The target is an activator of Hsp90 ATPase homologue 1/2-like C-terminal domain-containing protein from the Terrabacteria group.

Target sequence: MTVPDAIEREVQIAAPIDRVWALVSEPGWWINEGTIRPHKIEERDGGFAVTDEEHGEFLVRLVDSQEPHAISFGWLVNGDAENNSQNTDESNLVSTVTAFTLEEVDGGTRVRVVESGFATSDRAAEVRQRAYDENTEGWEIELKAAKSHLEGA

Starting binder, a 70-residue minibinder: SVLDRALRLFAREVRREGLEDISAAELHEAFRRFIRAEGDPEMLALLRDVDDGQFRPSLRRTVRRVMAAQ

Predicted structure:
Amino acid sequence: MTVPDAIEREVQIAAPIDRVWALVSEPGWWINEGTIRPHKIEERDGGFAVTDEEHGEFLVRLVDSQEPHAISFGWLVNGDAENNSQNTDESNLVSTVTAFTLEEVDGGTRVRVVESGFATSDRAAEVRQRAYDENTEGWEIELKAAKSHLEGA
Amino acid sequence: SVLDRALRLFAREVRREGLEDISAAELHEAFRRFIRAEGDPEMLALLRDVDDGQFRPSLRRTVRRVMAAQ
């Protein structure tokens, strides 16, 4: 059984693209419990330390940005390399890349998320499959949270 | 799988110890402590994977789902 490489989800939000961009371009905005909330964001070497009140700190790297239409982020590796020593170059281990694209549509903005890299990760297949499955549900939750937030719910 | 077994055993620990209301970060630390306490090499090998950014945000949801299935 082969883990798919990418999760793809989308939502249509009744808000102008510039308002949607203001949220979607924030490093780690999706790290929450299903409700959009402010984060402490500090610049670090090549990325950002994003602190969520419930989840703690995450290291996030900006991969690409083309305002207001596209932005992508990567997770910086913060694990213990000794547990995966056979194929570890820690400077190259970004687990997945998360790409957001925004399109103006009639009535608002379409937001599409693609999180990819599950099939090429050096993690165990069971870990990759569970991450894929859980993050698939996670993106549905977070896109709904973004919609609710931006539409004034 | 080793991860599935770890999650099933930990979920029972969470219920037994009444840890449903702690923060996600605290639950993650509790999971790490649980894995170290089990001590077998397959279980210990999970430590790198469970600290991964793609895994951590979903842990509380995962544990709650596993608890509901028990």

The structures and effects described here are computed by a prediction model, not measured, and may not reflect real binding.

The first mutation is phenylalanine 55 to leucine, in helix 4 of the binder. The mutant is a poorer predicted binder, so the starting design remains the parent. In the parent, Phe55 makes only slight contact with the target's Arg130. With leucine, the model settles on no reliable placement, so there are no new contacts to compare. Leucine is smaller and lacks the aromatic ring, which may be what the site misses.

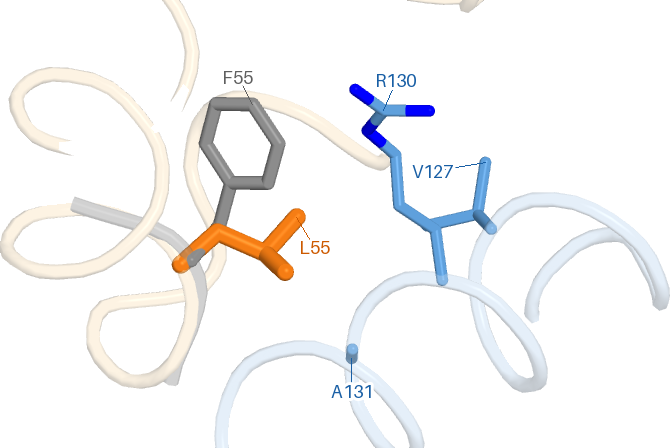
Phenylalanine 55 to leucine, with the old side chain in gray, the new one in orange and the target's Val127, Arg130 and Ala131 in blue. Throughout, dashed lines are the polar contacts of just the one model drawn; the text follows the consensus of the predictions, so the two can differ.

Next comes alanine 24 to histidine, in helix 2. This mutation is predicted to weaken binding, and the parent is unchanged. Ala24 sits against the target's Glu54 and His55, and its backbone hydrogen-bonds with Glu54. The histidine mutant has no dependable predicted pose. A likely reason is size: a much larger side chain may not fit where alanine lies close to the target.

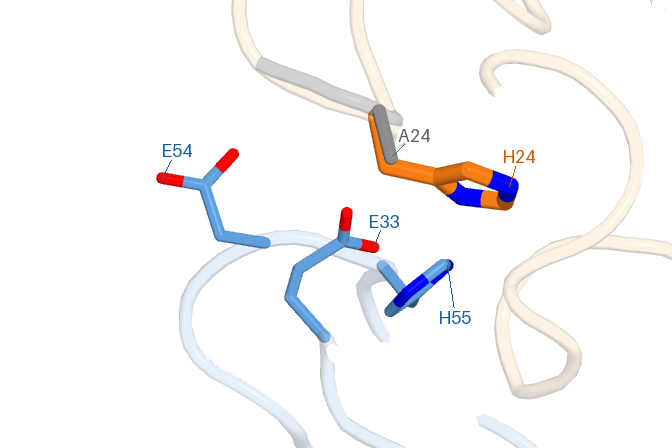
Alanine 24 to histidine, laid onto the earlier pose, with the target's Glu33, Glu54 and His55.

Proline 57 to glutamine changes another helix 4 residue. Predicted affinity increases, and the mutant becomes the new parent. Pro57 packs against the target's Phe58; the side chain of Gln57 instead hydrogen-bonds to the backbone of the target's Trp30. Contacts from the binder's Leu3 to Glu126 and from its Asp52 to Ser95 disappear, so the gain is not free. Glutamine's polar side chain can form a hydrogen bond that proline's cannot, which may explain the improvement.

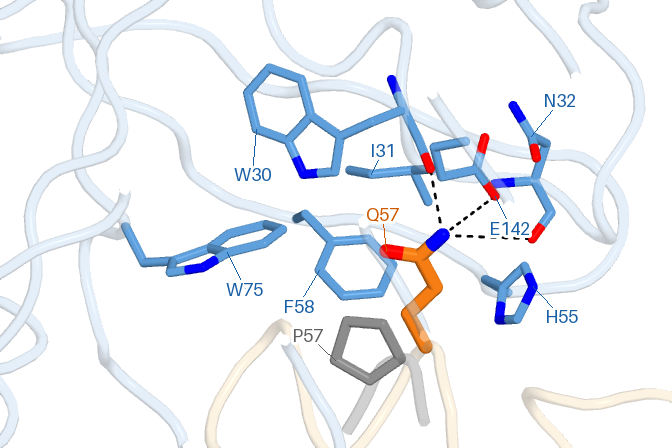
Proline 57 to glutamine, near the target's Trp30, His55, Phe58 and Trp75.

In helix 3, aspartate 51 is mutated to serine. The mutant is a much better predicted binder and takes over as the parent. Asp51 packs on the target's Gly79, whereas Ser51 only grazes Asn78, Asp80 and Asn83. Elsewhere, the binder's Val2 and Leu3 gain backbone hydrogen bonds to Glu126, while Asp49 loses its salt bridge with Arg123 and Gln57 its bond to Trp30. Removing a negative charge close to the target's Asp80 may relieve repulsion, though the contacts alone do not account for so large an effect.

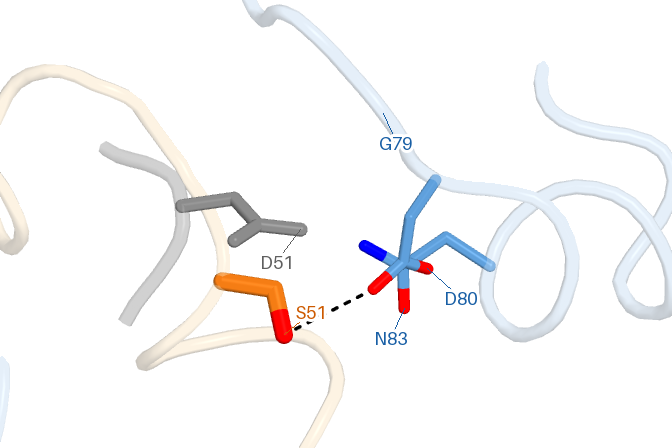
Aspartate 51 to serine, beside the target's Gly79, Asp80 and Asn83.

Leucine 3 to methionine alters helix 1. Predicted affinity decreases sharply, and the parent stays. Leu3 packs on the target's Glu126, Val127 and Arg130 and makes a backbone hydrogen bond to Glu126. Met3 keeps only the packing on Arg130, and the whole pose shifts. Asp49 regains its salt bridge with Arg123, but this does not rescue the prediction. Both side chains are nonpolar, so the difference probably lies in shape and fit.

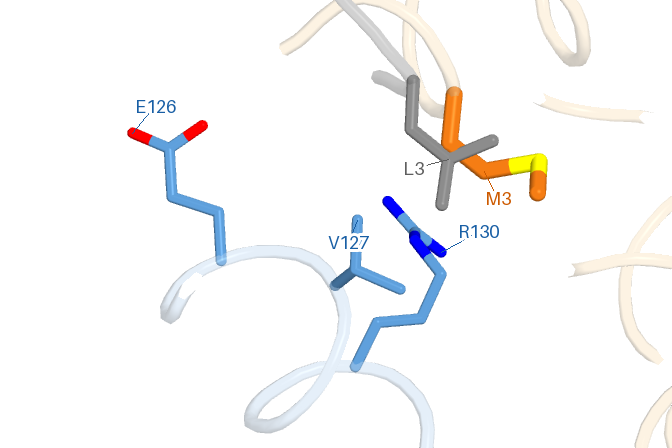
Leucine 3 to methionine, with the target's Glu126, Val127 and Arg130.

One residue along, aspartate 4 is mutated to glutamate. The prediction is essentially unchanged, and the parent is retained. Asp4 forms a salt bridge with the target's Arg130, while the longer Glu4 only brushes Glu126 and Arg130. Salt bridges from the binder's Arg32 to Asp80 and Arg36 to Glu82 also vanish. The contacts suggest a loss that the prediction does not show; the preserved negative charge near Arg130 may be part of the reason.

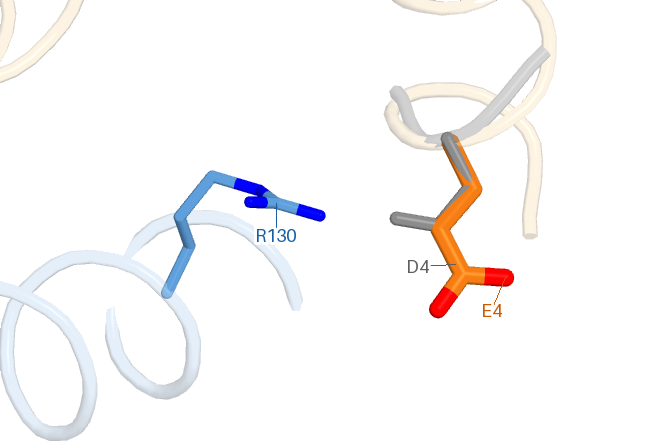
Aspartate 4 to glutamate, facing the target's Arg130.

Arginine 60 to methionine, in helix 4, yields a poorer predicted binder, so the parent carries on. Arg60 forms salt bridges with the target's Glu33 and Glu54; Met60 has no lasting contact with the target. Phe55 gains packing on Val127 and Arg130, yet the mutant still falls short. An uncharged side chain cannot balance the nearby acids, which is the probable cost.

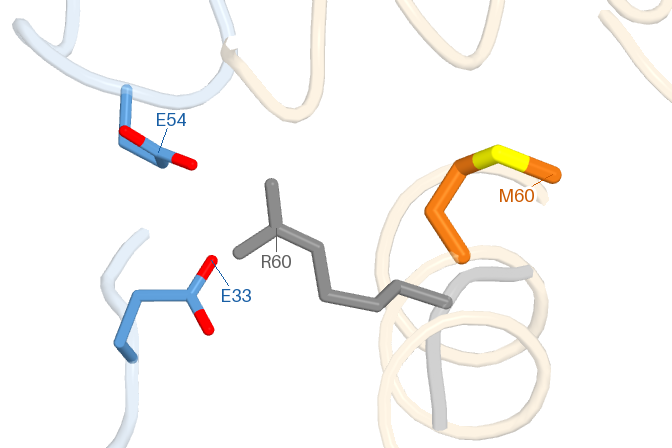
Arginine 60 to methionine, with the target's Glu33 and Glu54.

Leucine 47 to serine, in helix 3, is predicted to weaken binding greatly. The parent is kept. Leu47 has only slight contact with the target's Glu82 and Asn83, and the model finds no reliable pose for the mutant. Such a small contact does not explain such a large drop. Serine is smaller and more polar, and either change could matter.

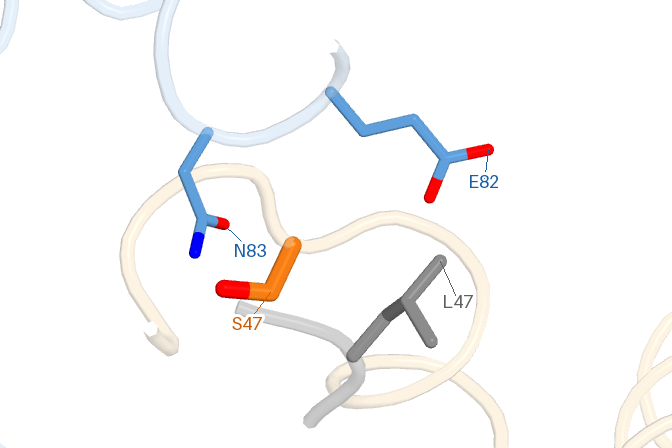
Leucine 47 to serine, laid onto the earlier pose, with the target's Glu82 and Asn83.

The same position is then tested with leucine 47 to methionine. This mutant, too, is a much poorer predicted binder, and the parent does not change. Again no trustworthy pose emerges. Because methionine is nonpolar and similar in size to leucine, a loss of greasy character cannot be the whole story; the site seems particular about side-chain shape, for reasons the contacts leave open.

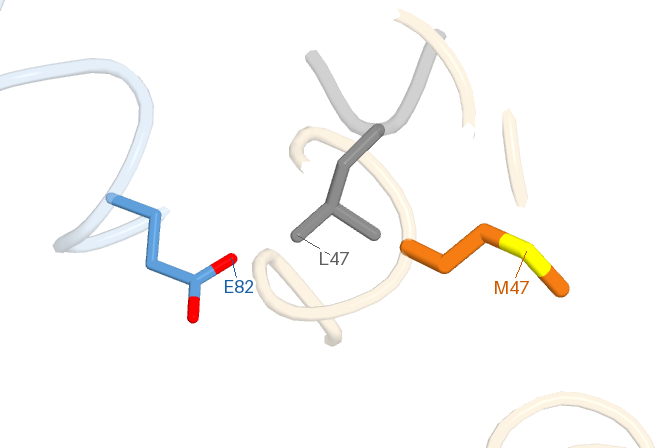
Leucine 47 to methionine, laid onto the earlier pose, with the target's Glu82.

Glutamine 54 to leucine, in helix 4, leaves predicted affinity about the same, and the parent remains. Gln54 hydrogen-bonds to the target's Thr96, Glu115 and Arg123. Leu54 gives these up and packs instead on Trp75, Ser95, Thr96, Phe118 and Ala131. Nonpolar packing appears to make up for the lost hydrogen bonds.

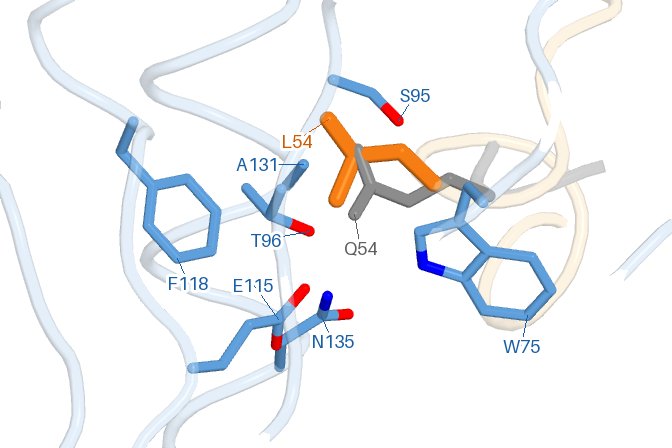
Glutamine 54 to leucine, among the target's Trp75, Thr96, Glu115, Phe118 and Ala131.

Glutamine 54 to lysine follows. Predicted affinity decreases strongly, and the parent is not replaced. Lys54 loses the hydrogen bonds and packs on the target's Trp75, Asn135 and Trp139, while Leu3 loses its packing on Glu126 and Val127. Leucine also gives up those hydrogen bonds without harm, so the added positive charge, introduced where glutamine touches Arg123, is a more plausible culprit.

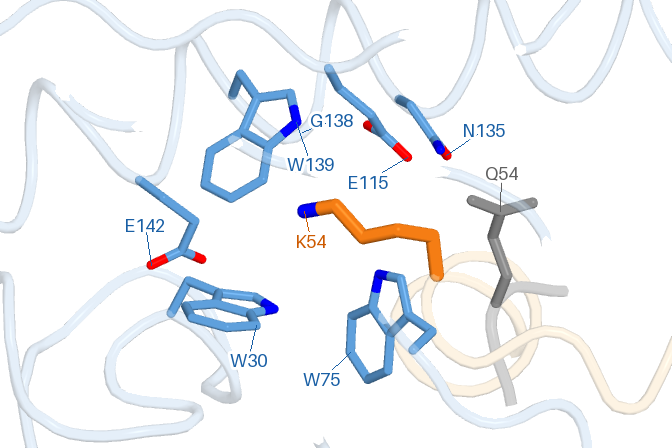
Glutamine 54 to lysine, near the target's Trp75, Glu115, Asn135 and Trp139.

Glycine 53 to serine lies at the start of helix 4. The mutant is a better predicted binder and becomes the parent. Gly53 makes slight contact with the target's Phe58 and Trp75; Ser53 packs on Phe58 and hydrogen-bonds to Trp75. Val2 loses its backbone hydrogen bond to Glu126, and Arg56 its packing on Phe58. A small polar side chain probably helps by adding contacts that glycine, with no side chain, cannot make.

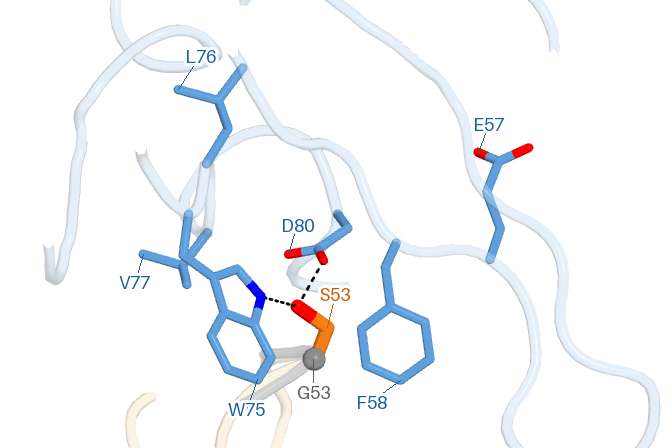
Glycine 53 to serine, by the target's Phe58, Trp75, Leu76 and Val77.

Leucine 46 to tyrosine, in helix 3, gives a poorer predicted binder, leaving the parent in place. Leu46 only skims the target's Ala124, Glu126 and Val127. Tyr46 packs on Ala124 and Val127 and hydrogen-bonds to Glu126, while Leu3 loses its packing on Arg130. More local contact thus accompanies a worse prediction; tyrosine's bulk may disturb neighboring contacts.

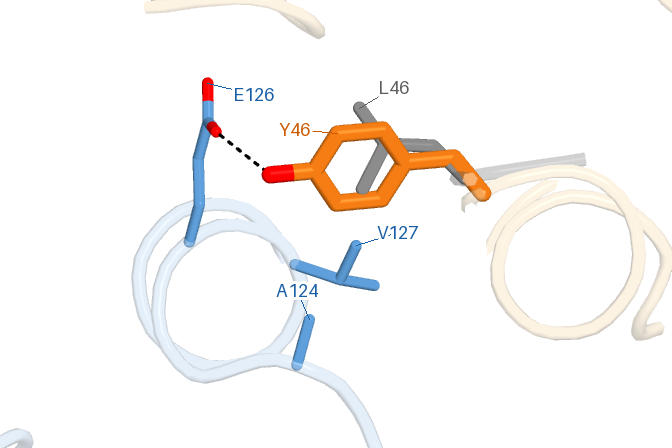
Leucine 46 to tyrosine, against the target's Ala124, Glu126 and Val127.

Arginine 60 to isoleucine revisits the partner of Glu33 and Glu54. The mutation is predicted to weaken binding severely, and the parent holds. The model gives no reliable pose, so the new contacts are unknown. As with methionine, the positive charge facing those acids is gone, which fits the poorer prediction.

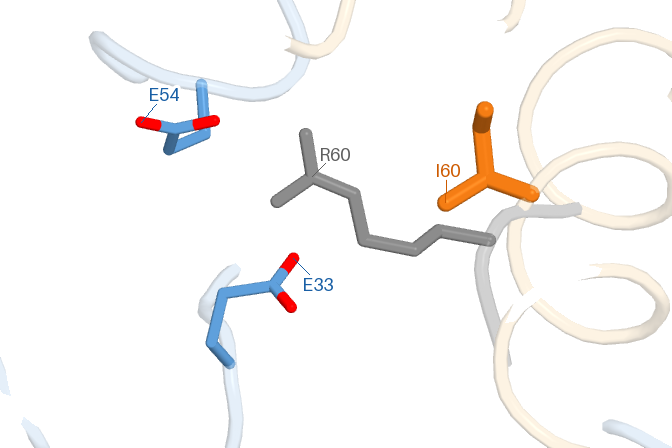
Arginine 60 to isoleucine, laid onto the earlier pose, with the target's Glu33 and Glu54.

Leucine 7 to isoleucine, in helix 1, makes little difference to predicted affinity, and the parent is kept. Both residues pack on the target's Arg130. The side chains are equally large and nonpolar, which would explain the similar result.

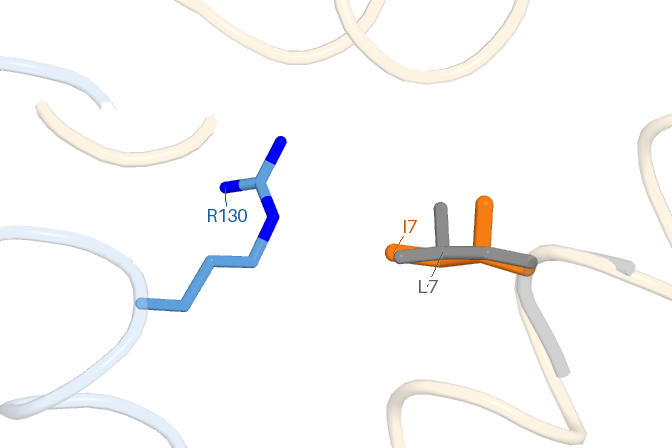
Leucine 7 to isoleucine, next to the target's Arg130.

Position 54 changes again, with glutamine 54 to arginine. The mutant is a far poorer predicted binder, so the parent stands. Gln54 packs on the target's Trp75 and hydrogen-bonds to Ser95, Thr96, Glu115 and Arg123. Arg54 keeps the packing and the bond to Thr96, and gains a salt bridge with Glu115. That attraction does not save it; as with lysine, positive charge near Arg123 may be the problem.

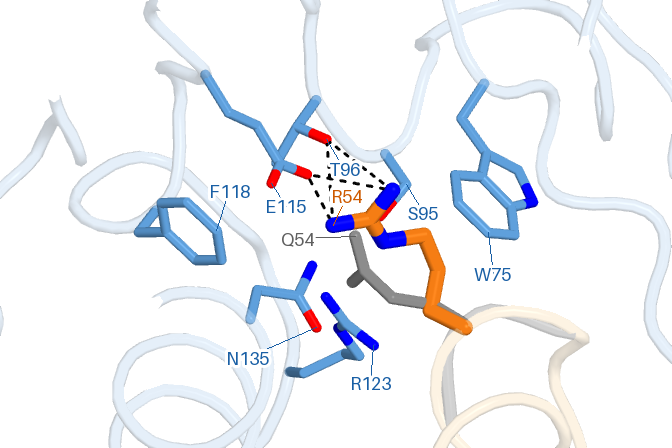
Glutamine 54 to arginine, with the target's Trp75, Thr96, Glu115 and Arg123.

Serine 58 to valine, in helix 4, is predicted to strengthen binding, and the mutant becomes the parent. Both side chains pack on the target's Glu134. Elsewhere, Ser53 exchanges its bond to Trp75 for one to the backbone of Leu76, while Leu7 loses its packing on Arg130 and Gln54 its packing on Trp75. Valine's larger nonpolar surface may help, but the contacts do not settle the matter.

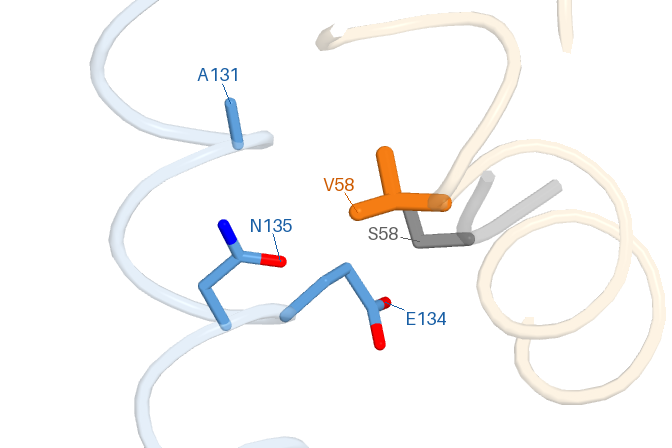
Serine 58 to valine, near the target's Ala131, Glu134 and Asn135.

Valine 2 to glutamate, in helix 1, is a poorer predicted binder, and the parent is unchanged. Val2 lightly touches the target's Glu126; Glu2 gains a backbone hydrogen bond to it. The new side chain, however, sets a negative charge near another, and repulsion may outweigh that bond.

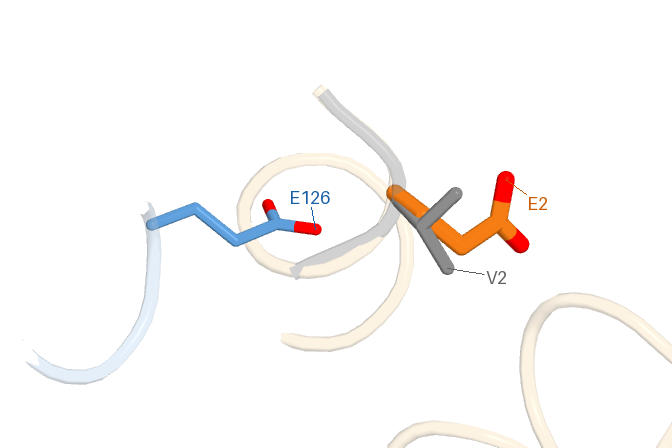
Valine 2 to glutamate, beside the target's Glu126.

The best design overall is therefore the parent of that comparison, which combines glutamine 57, serine 51, serine 53 and valine 58. It is a far better predicted binder than the starting design.

Final binder: SVLDRALRLFAREVRREGLEDISAAELHEAFRRFIRAEGDPEMLALLRDVSDSQFRQVLRRTVRRVMAAQ

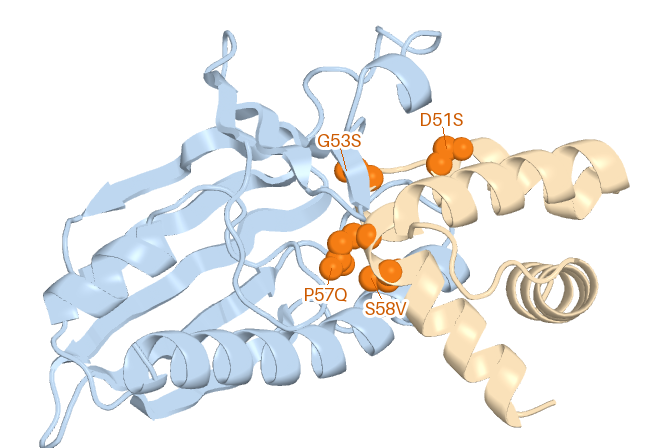
The whole final complex, with the target in pale blue, the binder in pale orange and the side chains that differ from the start as orange spheres.

The predictions favor a binder that matches this target's charges. Arginine 60 should stay positive to face Glu33 and Glu54, since both nonpolar replacements fare worse. An acid at position 4 suits Arg130, with aspartate and glutamate about equal. In the final model, Asp49 and Asp52 also pair with Arg123, and Arg61 and Arg65 meet Glu134, although none of these was varied. Negative charge is best avoided at position 2, beside Glu126, and probably at position 51, near Asp80.

Position 54 accepts glutamine or leucine but not lysine or arginine, even when arginine finds an acidic partner. At the Phe58 and Trp75 surface, serine 53 and glutamine 57 are favored over glycine and proline. Valine is favored over serine at 58, though the reason is uncertain.

Among the nonpolar positions, leucine is preferred at 3, 46 and 47 over the replacements tried, while position 7 takes leucine or isoleucine. Phenylalanine 55 is preferred to leucine, and alanine 24 to the bulkier histidine beside Glu54 and His55. Two cautions follow. A residue with little direct contact, such as Leu47, can still matter greatly to the prediction, and a mutation that adds contacts, as tyrosine 46 does, need not improve it.